# Editing an antibody against a YaeQ family protein

The binder covers a surface of a bacterial YaeQ family protein made mostly of strands, where nonpolar side chains lie among polar and acidic ones. Its footprint also reaches into neighbouring loops.

Target sequence: MALSARICKAELNVIDMDRHYYQQHSLTLAQHPSETDERLMVRLLVFALQASESLTFTKGLSTDDEPDLWQKSLSDDIELWIELGLPSEKRLKKASGRSQQVIVYTYGSGSAEMWWKQMEAPLARFKNISVFHIDTETTEALSKLVQRNMDVQISLQDGEVTWDSGEKNLSFTPEKLR

Starting antibody Fv: VH: QVQLVQSGAEVKKPGSSVKVSCKASGGTLSNYFVSWVRQAPGQGLEWMGWIIVIRNMPNYAQKFQGRVIITADESSNTAYMELNSLKSEDTAVYYCAKSLPIIGPDGKPKILPVMAIWGQGTMVTVSS VL: DIVLTQTPLSLPVSLGDQASISCRSSQSVLSTKGTNKLHWYLQKPGQSPKLLIYKASNRYSGVPDRFSGSGSGTDFTLKISRVEAEDLGVYFCSQSLNIFRITFGAGTKLELK

Predicted complex (target, then binder):
Amino acid sequence: MALSARICKAELNVIDMDRHYYQQHSLTLAQHPSETDERLMVRLLVFALQASESLTFTKGLSTDDEPDLWQKSLSDDIELWIELGLPSEKRLKKASGRSQQVIVYTYGSGSAEMWWKQMEAPLARFKNISVFHIDTETTEALSKLVQRNMDVQISLQDGEVTWDSGEKNLSFTPEKLR
Amino acid sequence: QVQLVQSGAEVKKPGSSVKVSCKASGGTLSNYFVSWVRQAPGQGLEWMGWIIVIRNMPNYAQKFQGRVIITADESSNTAYMELNSLKSEDTAVYYCAKSLPIIGPDGKPKILPVMAIWGQGTMVTVSS
Amino acid sequence: DIVLTQTPLSLPVSLGDQASISCRSSQSVLSTKGTNKLHWYLQKPGQSPKLLIYKASNRYSGVPDRFSGSGSGTDFTLKISRVEAEDLGVYFCSQSLNIFRITFGAGTKLELK
Repeated sequence: MALSARICKAELNVIDMDRHYYQQHSLTLAQHPSETDERLMVRLLVFALQASESLTFTKGLSTDDEPDLWQKSLSDDIELWIELGLPSEKRLKKASGRSQQVIVYTYGSGSAEMWWKQMEAPLARFKNISVFHIDTETTEALSKLVQRNMDVQISLQDGEVTWDSGEKNLSFTPEKLR
Repeated sequence: QVQLVQSGAEVKKPGSSVKVSCKASGGTLSNYFVSWVRQAPGQGLEWMGWIIVIRNMPNYAQKFQGRVIITADESSNTAYMELNSLKSEDTAVYYCAKSLPIIGPDGKPKILPVMAIWGQGTMVTVSS
Repeated sequence: DIVLTQTPLSLPVSLGDQASISCRSSQSVLSTKGTNKLHWYLQKPGQSPKLLIYKASNRYSGVPDRFSGSGSGTDFTLKISRVEAEDLGVYFCSQSLNIFRITFGAGTKLELK
């Protein structure tokens, strides 16, 4: 590969009062050369929002056959398939058939709104797909916080997310579209 | 009902340390936040930090970072707060307080992050 | 940090009076789902603080209905419809929107004239 991945490390303290989930995670994030800082931080945020002892990052942008994050059972069944961005209907149909649950986190501005207008009807038949949107103000703020070593405290409280990285903190609620 | 009983008053010299205990009876601390709050004489309330007892997972107010250690022993149903490098301005009453569970929309318990049940307080006096 | 400003700092009353205490937050403590992360405590003389009101308007178990909380976002009020002797003490507001940086107001002392 002509360009190598950037390696970021995150100490993530997850305090999820809605799920009763409390855990510190030590994460290594390999940033693919085509991955923006915004997408990297959305990946980290979504890890926190769906955190479990078995949730993992995948090869992501390096392969067509894997999500961005997944949770598998001990028998290698896909319990949770997480997509970031604006996946095609074909990709989501495949994910829905392979997984117990699929979650899509869209982010960005006009393209995400147009994507949802196009996808809302075709996705209606899939009972195991949920769709969330993270607003542009949030993702732009997060992208400015990228560092090689990050210490992050995240809480979830009545759907409200608080991100606290010491110098900066922000609160927001991901919008549930489906 | 649930009661929090704290250890007794202490007189300390500057530069020393104090460790205050907070034992629960009539209920468990395991699934709750235990917060530590202090109040200097004639002053308001100052949050020091909390601990999630079942995970032994503390969080500290920035002012006390590096000087405070909050721990818990689930088997004895007791939380502890240790404050190091004591100064005269650390003279205060130190309180522990327990959060409450509530039932979420999915029928599962979740934590309401308020200080609902308080201990009686522990006076710590720092003087030469 | 979210700064909570209470007014007045001292509120002299006669028993039976109506009392009103204000708490103003430097930032909104209203979640996007409409929940205010603001709470009220009473500390009676010589006692530990006790929870009165959580999430702006919900009375805690055992709190008399003469206490009511109201407000949203940045401006909050605690009202006592008919002050009794047992209501005397210092009232604190507190926010838990950011649980990593919990803060209190400076307190309002409710005392006899």

Numbering runs sequentially along each chain rather than following an antibody scheme. All structures are modelled, and each verdict on binding is a prediction from them, not a measurement. Each mutant is built on and compared with the current lead, initially the starting antibody.

## Heavy-chain I52V/M57L and light-chain K33R

Problem: How do these conservative edits in CDR-H2 and CDR-L1 fare?

Solution: They are expected to help, and the mutant becomes the current lead. Heavy-chain V52 and L57 give up target I15 but keep target Y22, and L57 also leaves target N13 and Q24. Light-chain R33 retains packing on target T173, adds target E160 and hydrogen-bonds to the target D158 backbone. Arginine plausibly suits this acidic region, but no edit can be credited alone.

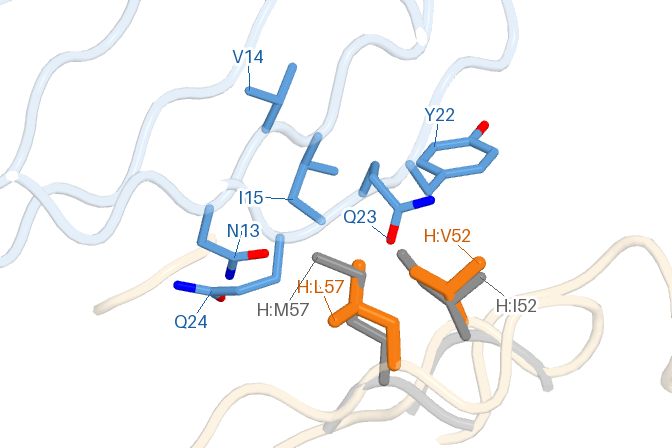
Heavy-chain M57L/I52V near target I15, Y22 and Q23, with old side chains gray, new ones orange and target residues blue. In every panel, a dashed line is a polar contact in that particular model; the discussion ignores those that don't recur across predictions.

## Heavy-chain F33Y and light-chain S31T

Problem: What comes of adding a hydroxyl in CDR-H1 and a methyl in CDR-L1?

Solution: The pair is expected to hurt and is dropped. Heavy-chain Y33 gains a hydrogen bond to target Y22 but loses target I15. Light-chain T31 settles against target E160, while neighbouring light-chain T32 loses its side-chain hydrogen bond there. Either trade could be responsible.

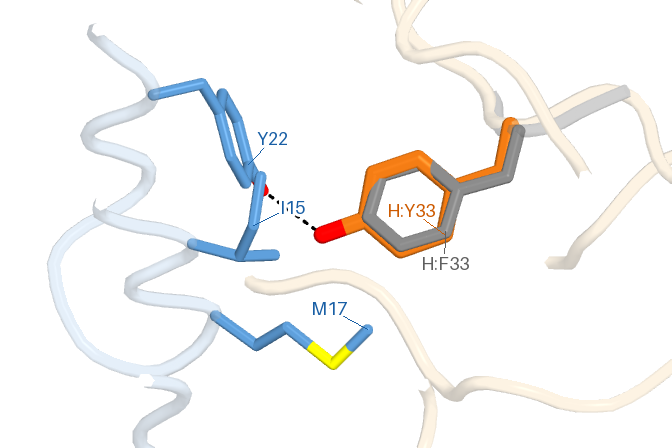
Heavy-chain F33Y beside target I15, M17 and Y22.

## Heavy-chain L112I and light-chain T32R/N98H

Problem: What if two polar light-chain residues grow while CDR-H3 takes an isoleucine?

Solution: This mutant is expected to hurt badly, so the current lead stays. Light-chain T32 hydrogen-bonds to target E160 and T173, whereas arginine only rests against the latter. Light-chain H98 exchanges target T162 and D164 for a hydrogen bond to target S171, and heavy-chain I112 loses a marginal contact. The smaller polar residues probably fit their partners better.

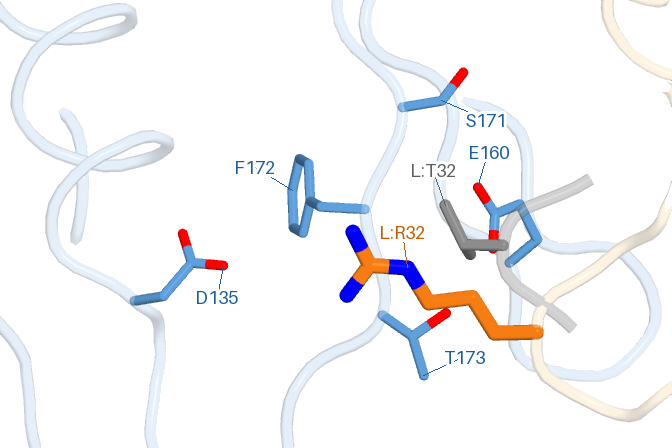
Light-chain T32R near target E160, F172 and T173.

## Heavy-chain P101E

Problem: How does glutamate compare with this CDR-H3 proline?

Solution: The edit is expected to help and is carried forward. Neither residue makes steady contact with the target, although light-chain S31 gains a hydrogen bond to target E160. An effect on loop shape is possible, but direct contacts do not explain the result.

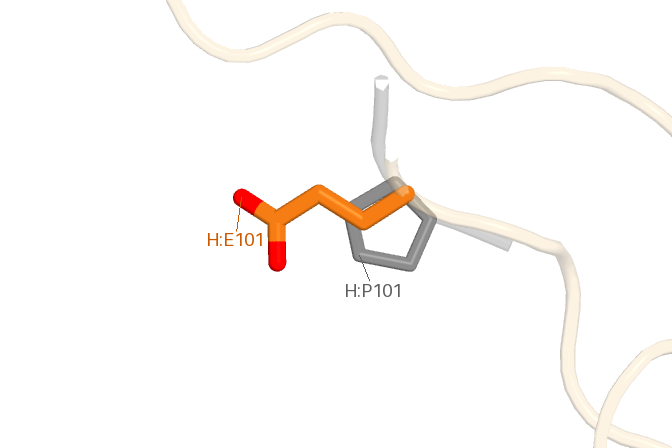
Heavy-chain P101E, with no target residue close enough to draw.

## Heavy-chain P113M and light-chain S96N

Problem: What follows from one edit each in CDR-H3 and CDR-L3?

Solution: Together they are expected to help, and both join the current lead. Heavy-chain M113 only grazes target M17, against which the proline packs, and light-chain position 96 has no lasting contact either way. Heavy-chain F33 gains packing on target I15, while light-chain hydrogen bonds to target Q157 and E160 are lost. These shifts offer no clear explanation.

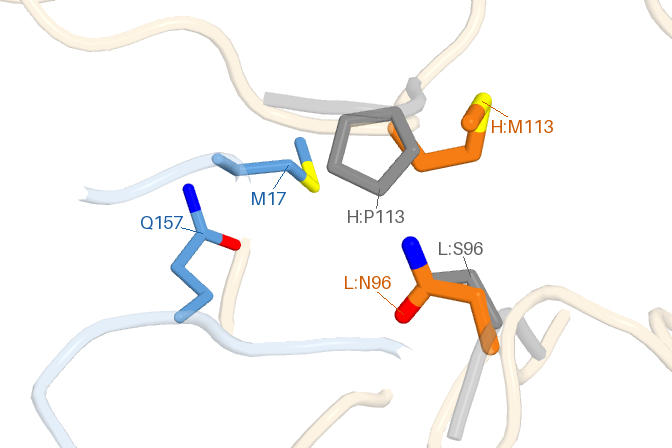
Heavy-chain P113M and light-chain S96N near target M17 and Q157.

## Heavy-chain R55E/L57I and light-chain R101E

Problem: What happens when two charges reverse and a leucine becomes isoleucine?

Solution: The combination is expected to hurt and is set aside. Light-chain R101 forms a salt bridge with target D164 and hydrogen-bonds to the target G166 backbone. Glutamate loses both and puts a like charge beside that aspartate, a likely cost. Heavy-chain E55 also loses hydrogen bonds to target Y22 and Q23, while heavy-chain I57 adds packing on target Q24.

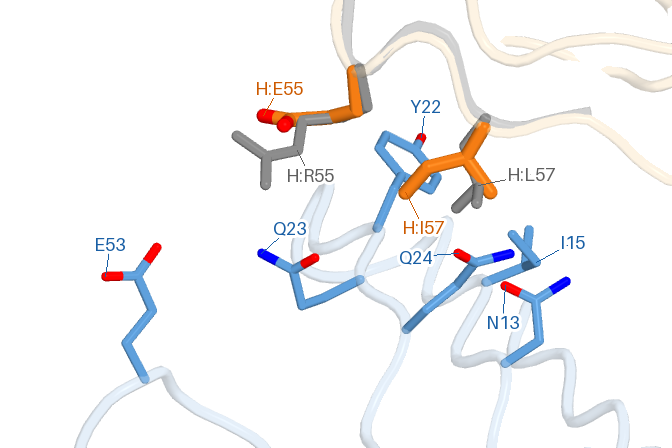
Heavy-chain L57I/R55E beside target Y22, Q23 and Q24.

## Heavy-chain F33Y/K110R/L112Y

Problem: How do two tyrosines and an arginine affect the interface?

Solution: They are expected to make little difference and are not kept. Heavy-chain Y33 again trades target I15 for a hydrogen bond to target Y22. Heavy-chain R110 loses lysine's salt bridge with target D158, but heavy-chain Y112 hydrogen-bonds to that aspartate and lies against target Q157. Gains and losses may cancel.

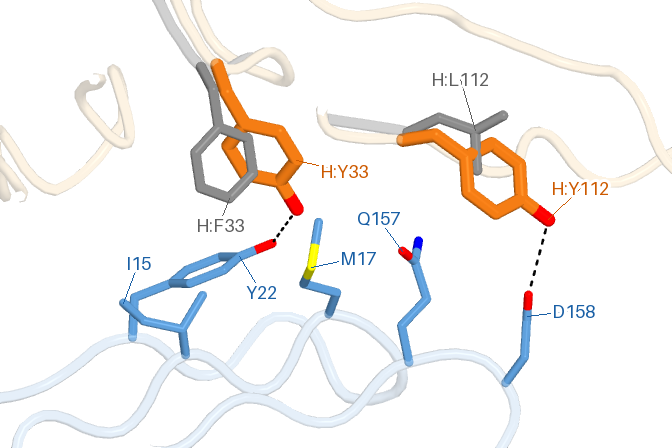
Heavy-chain F33Y/L112Y with target I15, Y22, Q157 and D158.

## Heavy-chain V52L/L57M/I111E

Problem: What do longer CDR-H2 side chains and a CDR-H3 glutamate bring?

Solution: These edits are expected to hurt, leaving the current lead in place. Heavy-chain L52 keeps target Y22, and heavy-chain M57 adds target N13. Heavy-chain E111 loses the backbone hydrogen bond to target Q157 and sits near target D158, whose salt bridge with heavy-chain K110 disappears. Charge repulsion is a reasonable suspect.

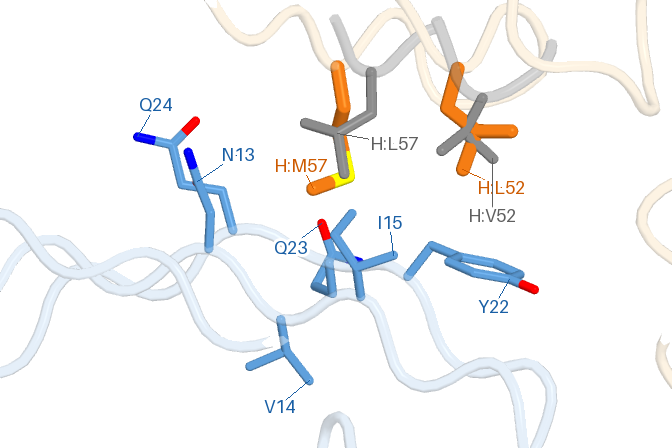
Heavy-chain L57M/V52L near target N13, Y22 and Q23.

## Heavy-chain F33R and light-chain F100Q

Problem: How do polar side chains perform in place of two phenylalanines?

Solution: The swap is expected to hurt severely and is discarded. In the current lead, both rings pack against target I15, and heavy-chain F33 also covers target M17 and Y22. The mutant cannot be placed reliably on the target, so its contacts are unknown. Loss of nonpolar packing is a plausible cause.

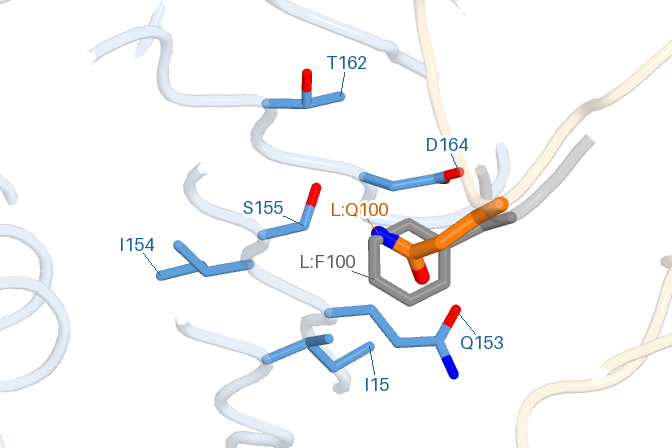
Light-chain F100Q with target I15, Q153, S155 and D164.

## Light-chain I99V/F100W

Problem: What if one CDR-L3 side chain shrinks while its neighbour grows?

Solution: This pairing is expected to hurt greatly and goes no further. Light-chain V99 loses isoleucine's packing on target I15 and only brushes target S155 and M17. Light-chain W100 keeps phenylalanine's partners and adds target N13. The valine may be too short or the tryptophan too bulky, and this mutant cannot separate the two.

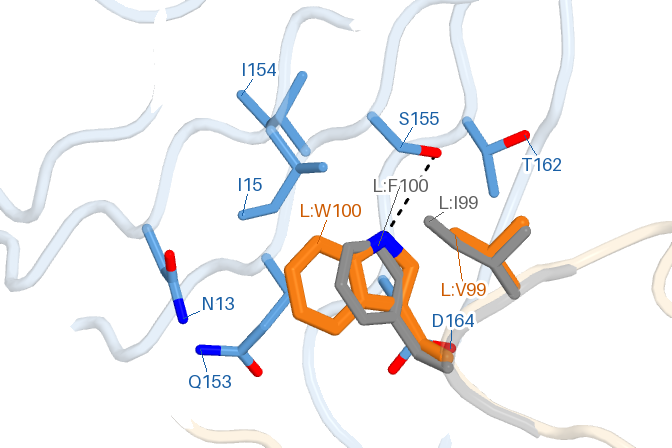
Light-chain F100W/I99V beside target N13, I15, Q153 and S155.

## Light-chain F100L

Problem: How does leucine compare with phenylalanine in CDR-L3?

Solution: Leucine is expected to hurt, so phenylalanine stays. Light-chain L100 still reaches target Q153 and D164 but loses target I15, I154 and S155. Heavy-chain F33 also leaves target I15. This isolated edit suggests that a broad, flat ring covers these strands better than a branched side chain.

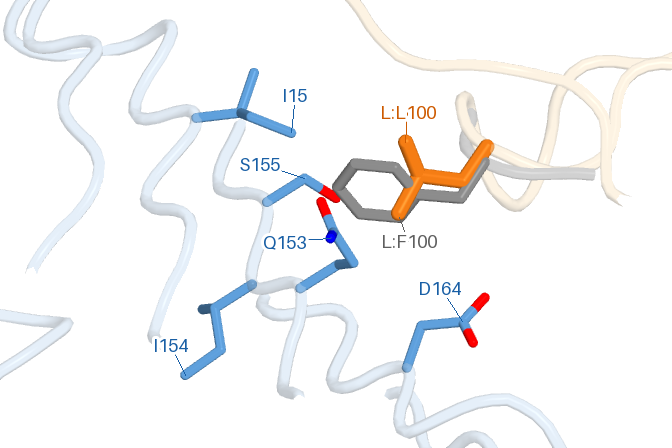
Light-chain F100L near target I15, Q153, I154, S155 and D164.

## Light-chain R33Q

Problem: What does a neutral amide do at this CDR-L1 position?

Solution: No real change is expected, and arginine is retained. Glutamine preserves the hydrogen bond to the target D158 backbone and the packing on target T173, where it adds a hydrogen bond. Positive charge therefore seems dispensable here.

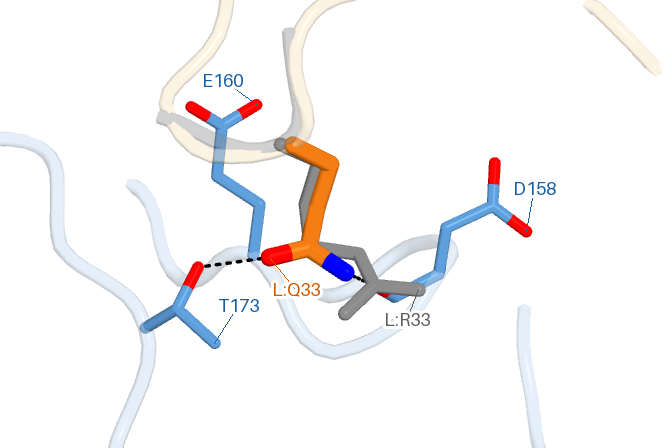
Light-chain R33Q beside target D158, E160 and T173.

## Heavy-chain I111L

Problem: What is the effect of moving a side-chain branch in CDR-H3?

Solution: The edit is expected to be neutral and is not adopted. Leucine adds packing on target M17 and keeps the backbone hydrogen bond to target Q157. That bond may matter more than the exact nonpolar shape.

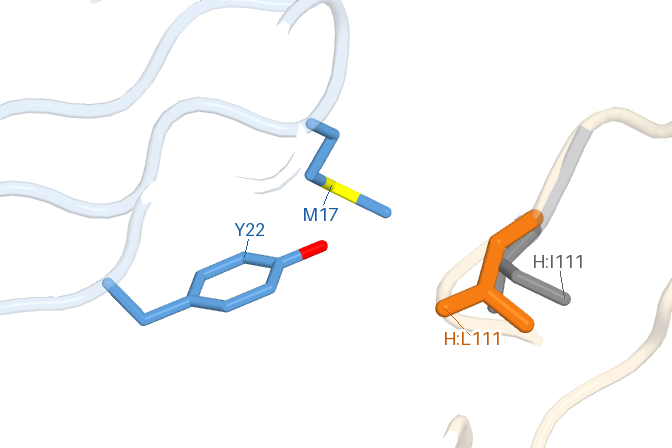
Heavy-chain I111L near target M17 and Y22.

## Heavy-chain F33Y/N59D and light-chain R33L

Problem: How do a new hydroxyl, an acid and a leucine work together?

Solution: They are expected to hurt a great deal, and none is kept. Light-chain L33 lies against target D158, E160 and T173, but its side chain cannot donate arginine's hydrogen bond. Heavy-chain Y33 again loses target I15 while bonding to target Y22. Heavy-chain D59 turns glancing contacts with target N13 and Q153 into hydrogen bonds. Covering acids with leucine may be costly, though the cause is not isolated.

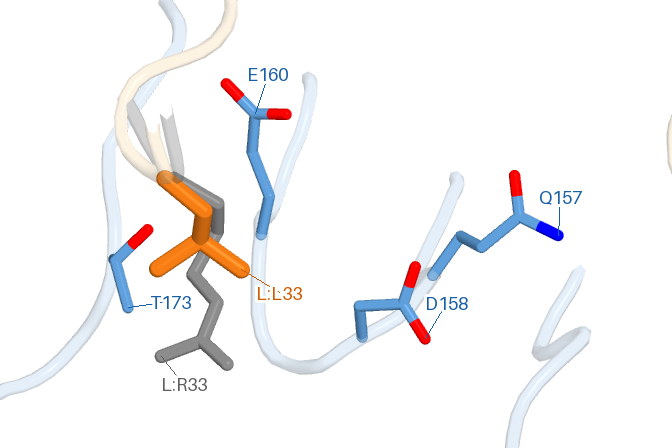
Light-chain R33L with target Q157, D158, E160 and T173.

## Heavy-chain F33L and light-chain F100M

Problem: What happens when both phenylalanines become nonpolar residues without rings?

Solution: This is expected to hurt sharply, and the current lead stands. Heavy-chain L33 keeps only target Y22, and light-chain M100 only target Q153. CDR-H3 gains contact with target H20 but loses its backbone hydrogen bond to target Q157. Nonpolar character alone appears insufficient to replace both rings.

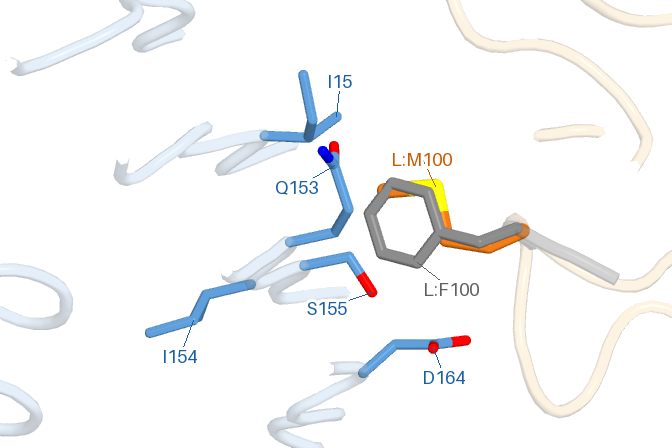
Light-chain F100M near target I15, Q153, S155 and D164.

## Heavy-chain I52V/M57L/P101E/P113M and light-chain K33R/S96N

These accumulated edits give the best design overall. Its interface is confidently modelled, and it is predicted to bind far better than the start.

Final sequence: VH: QVQLVQSGAEVKKPGSSVKVSCKASGGTLSNYFVSWVRQAPGQGLEWMGWIVVIRNLPNYAQKFQGRVIITADESSNTAYMELNSLKSEDTAVYYCAKSLEIIGPDGKPKILMVMAIWGQGTMVTVSS VL: DIVLTQTPLSLPVSLGDQASISCRSSQSVLSTRGTNKLHWYLQKPGQSPKLLIYKASNRYSGVPDRFSGSGSGTDFTLKISRVEAEDLGVYFCSQNLNIFRITFGAGTKLELK

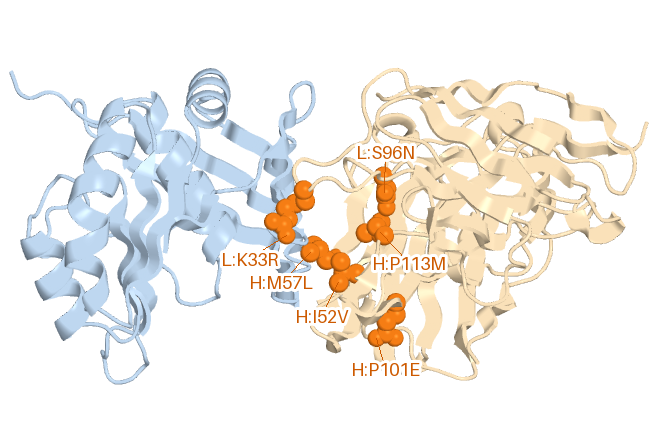
The final complex, with the target pale blue, the binder pale orange and side chains that differ from the start as orange spheres.

## What this target wants from a binder

The predictions favor aromatic and nonpolar cover around target I15, M17 and Y22. Light-chain F100 has the clearest support, working alongside light-chain I99 and heavy-chain F33 and W50. Heavy-chain V52 and L57 supply aliphatic packing on target Y22.

Around this patch, they favor small hydrogen-bonding residues at light-chain 32 and 98, and a long donor, arginine or glutamine, at light-chain 33. Heavy-chain K110 and light-chain R101 complement target D158 and D164, while heavy-chain R55 bonds to target Y22 and Q23. Much of this evidence comes from combined edits. Positions without direct contact can matter too, as heavy-chain P101E shows.

The predictions disfavor mutants that remove the central rings, enlarge those small polar residues, or place negative charge beside target D158 or D164.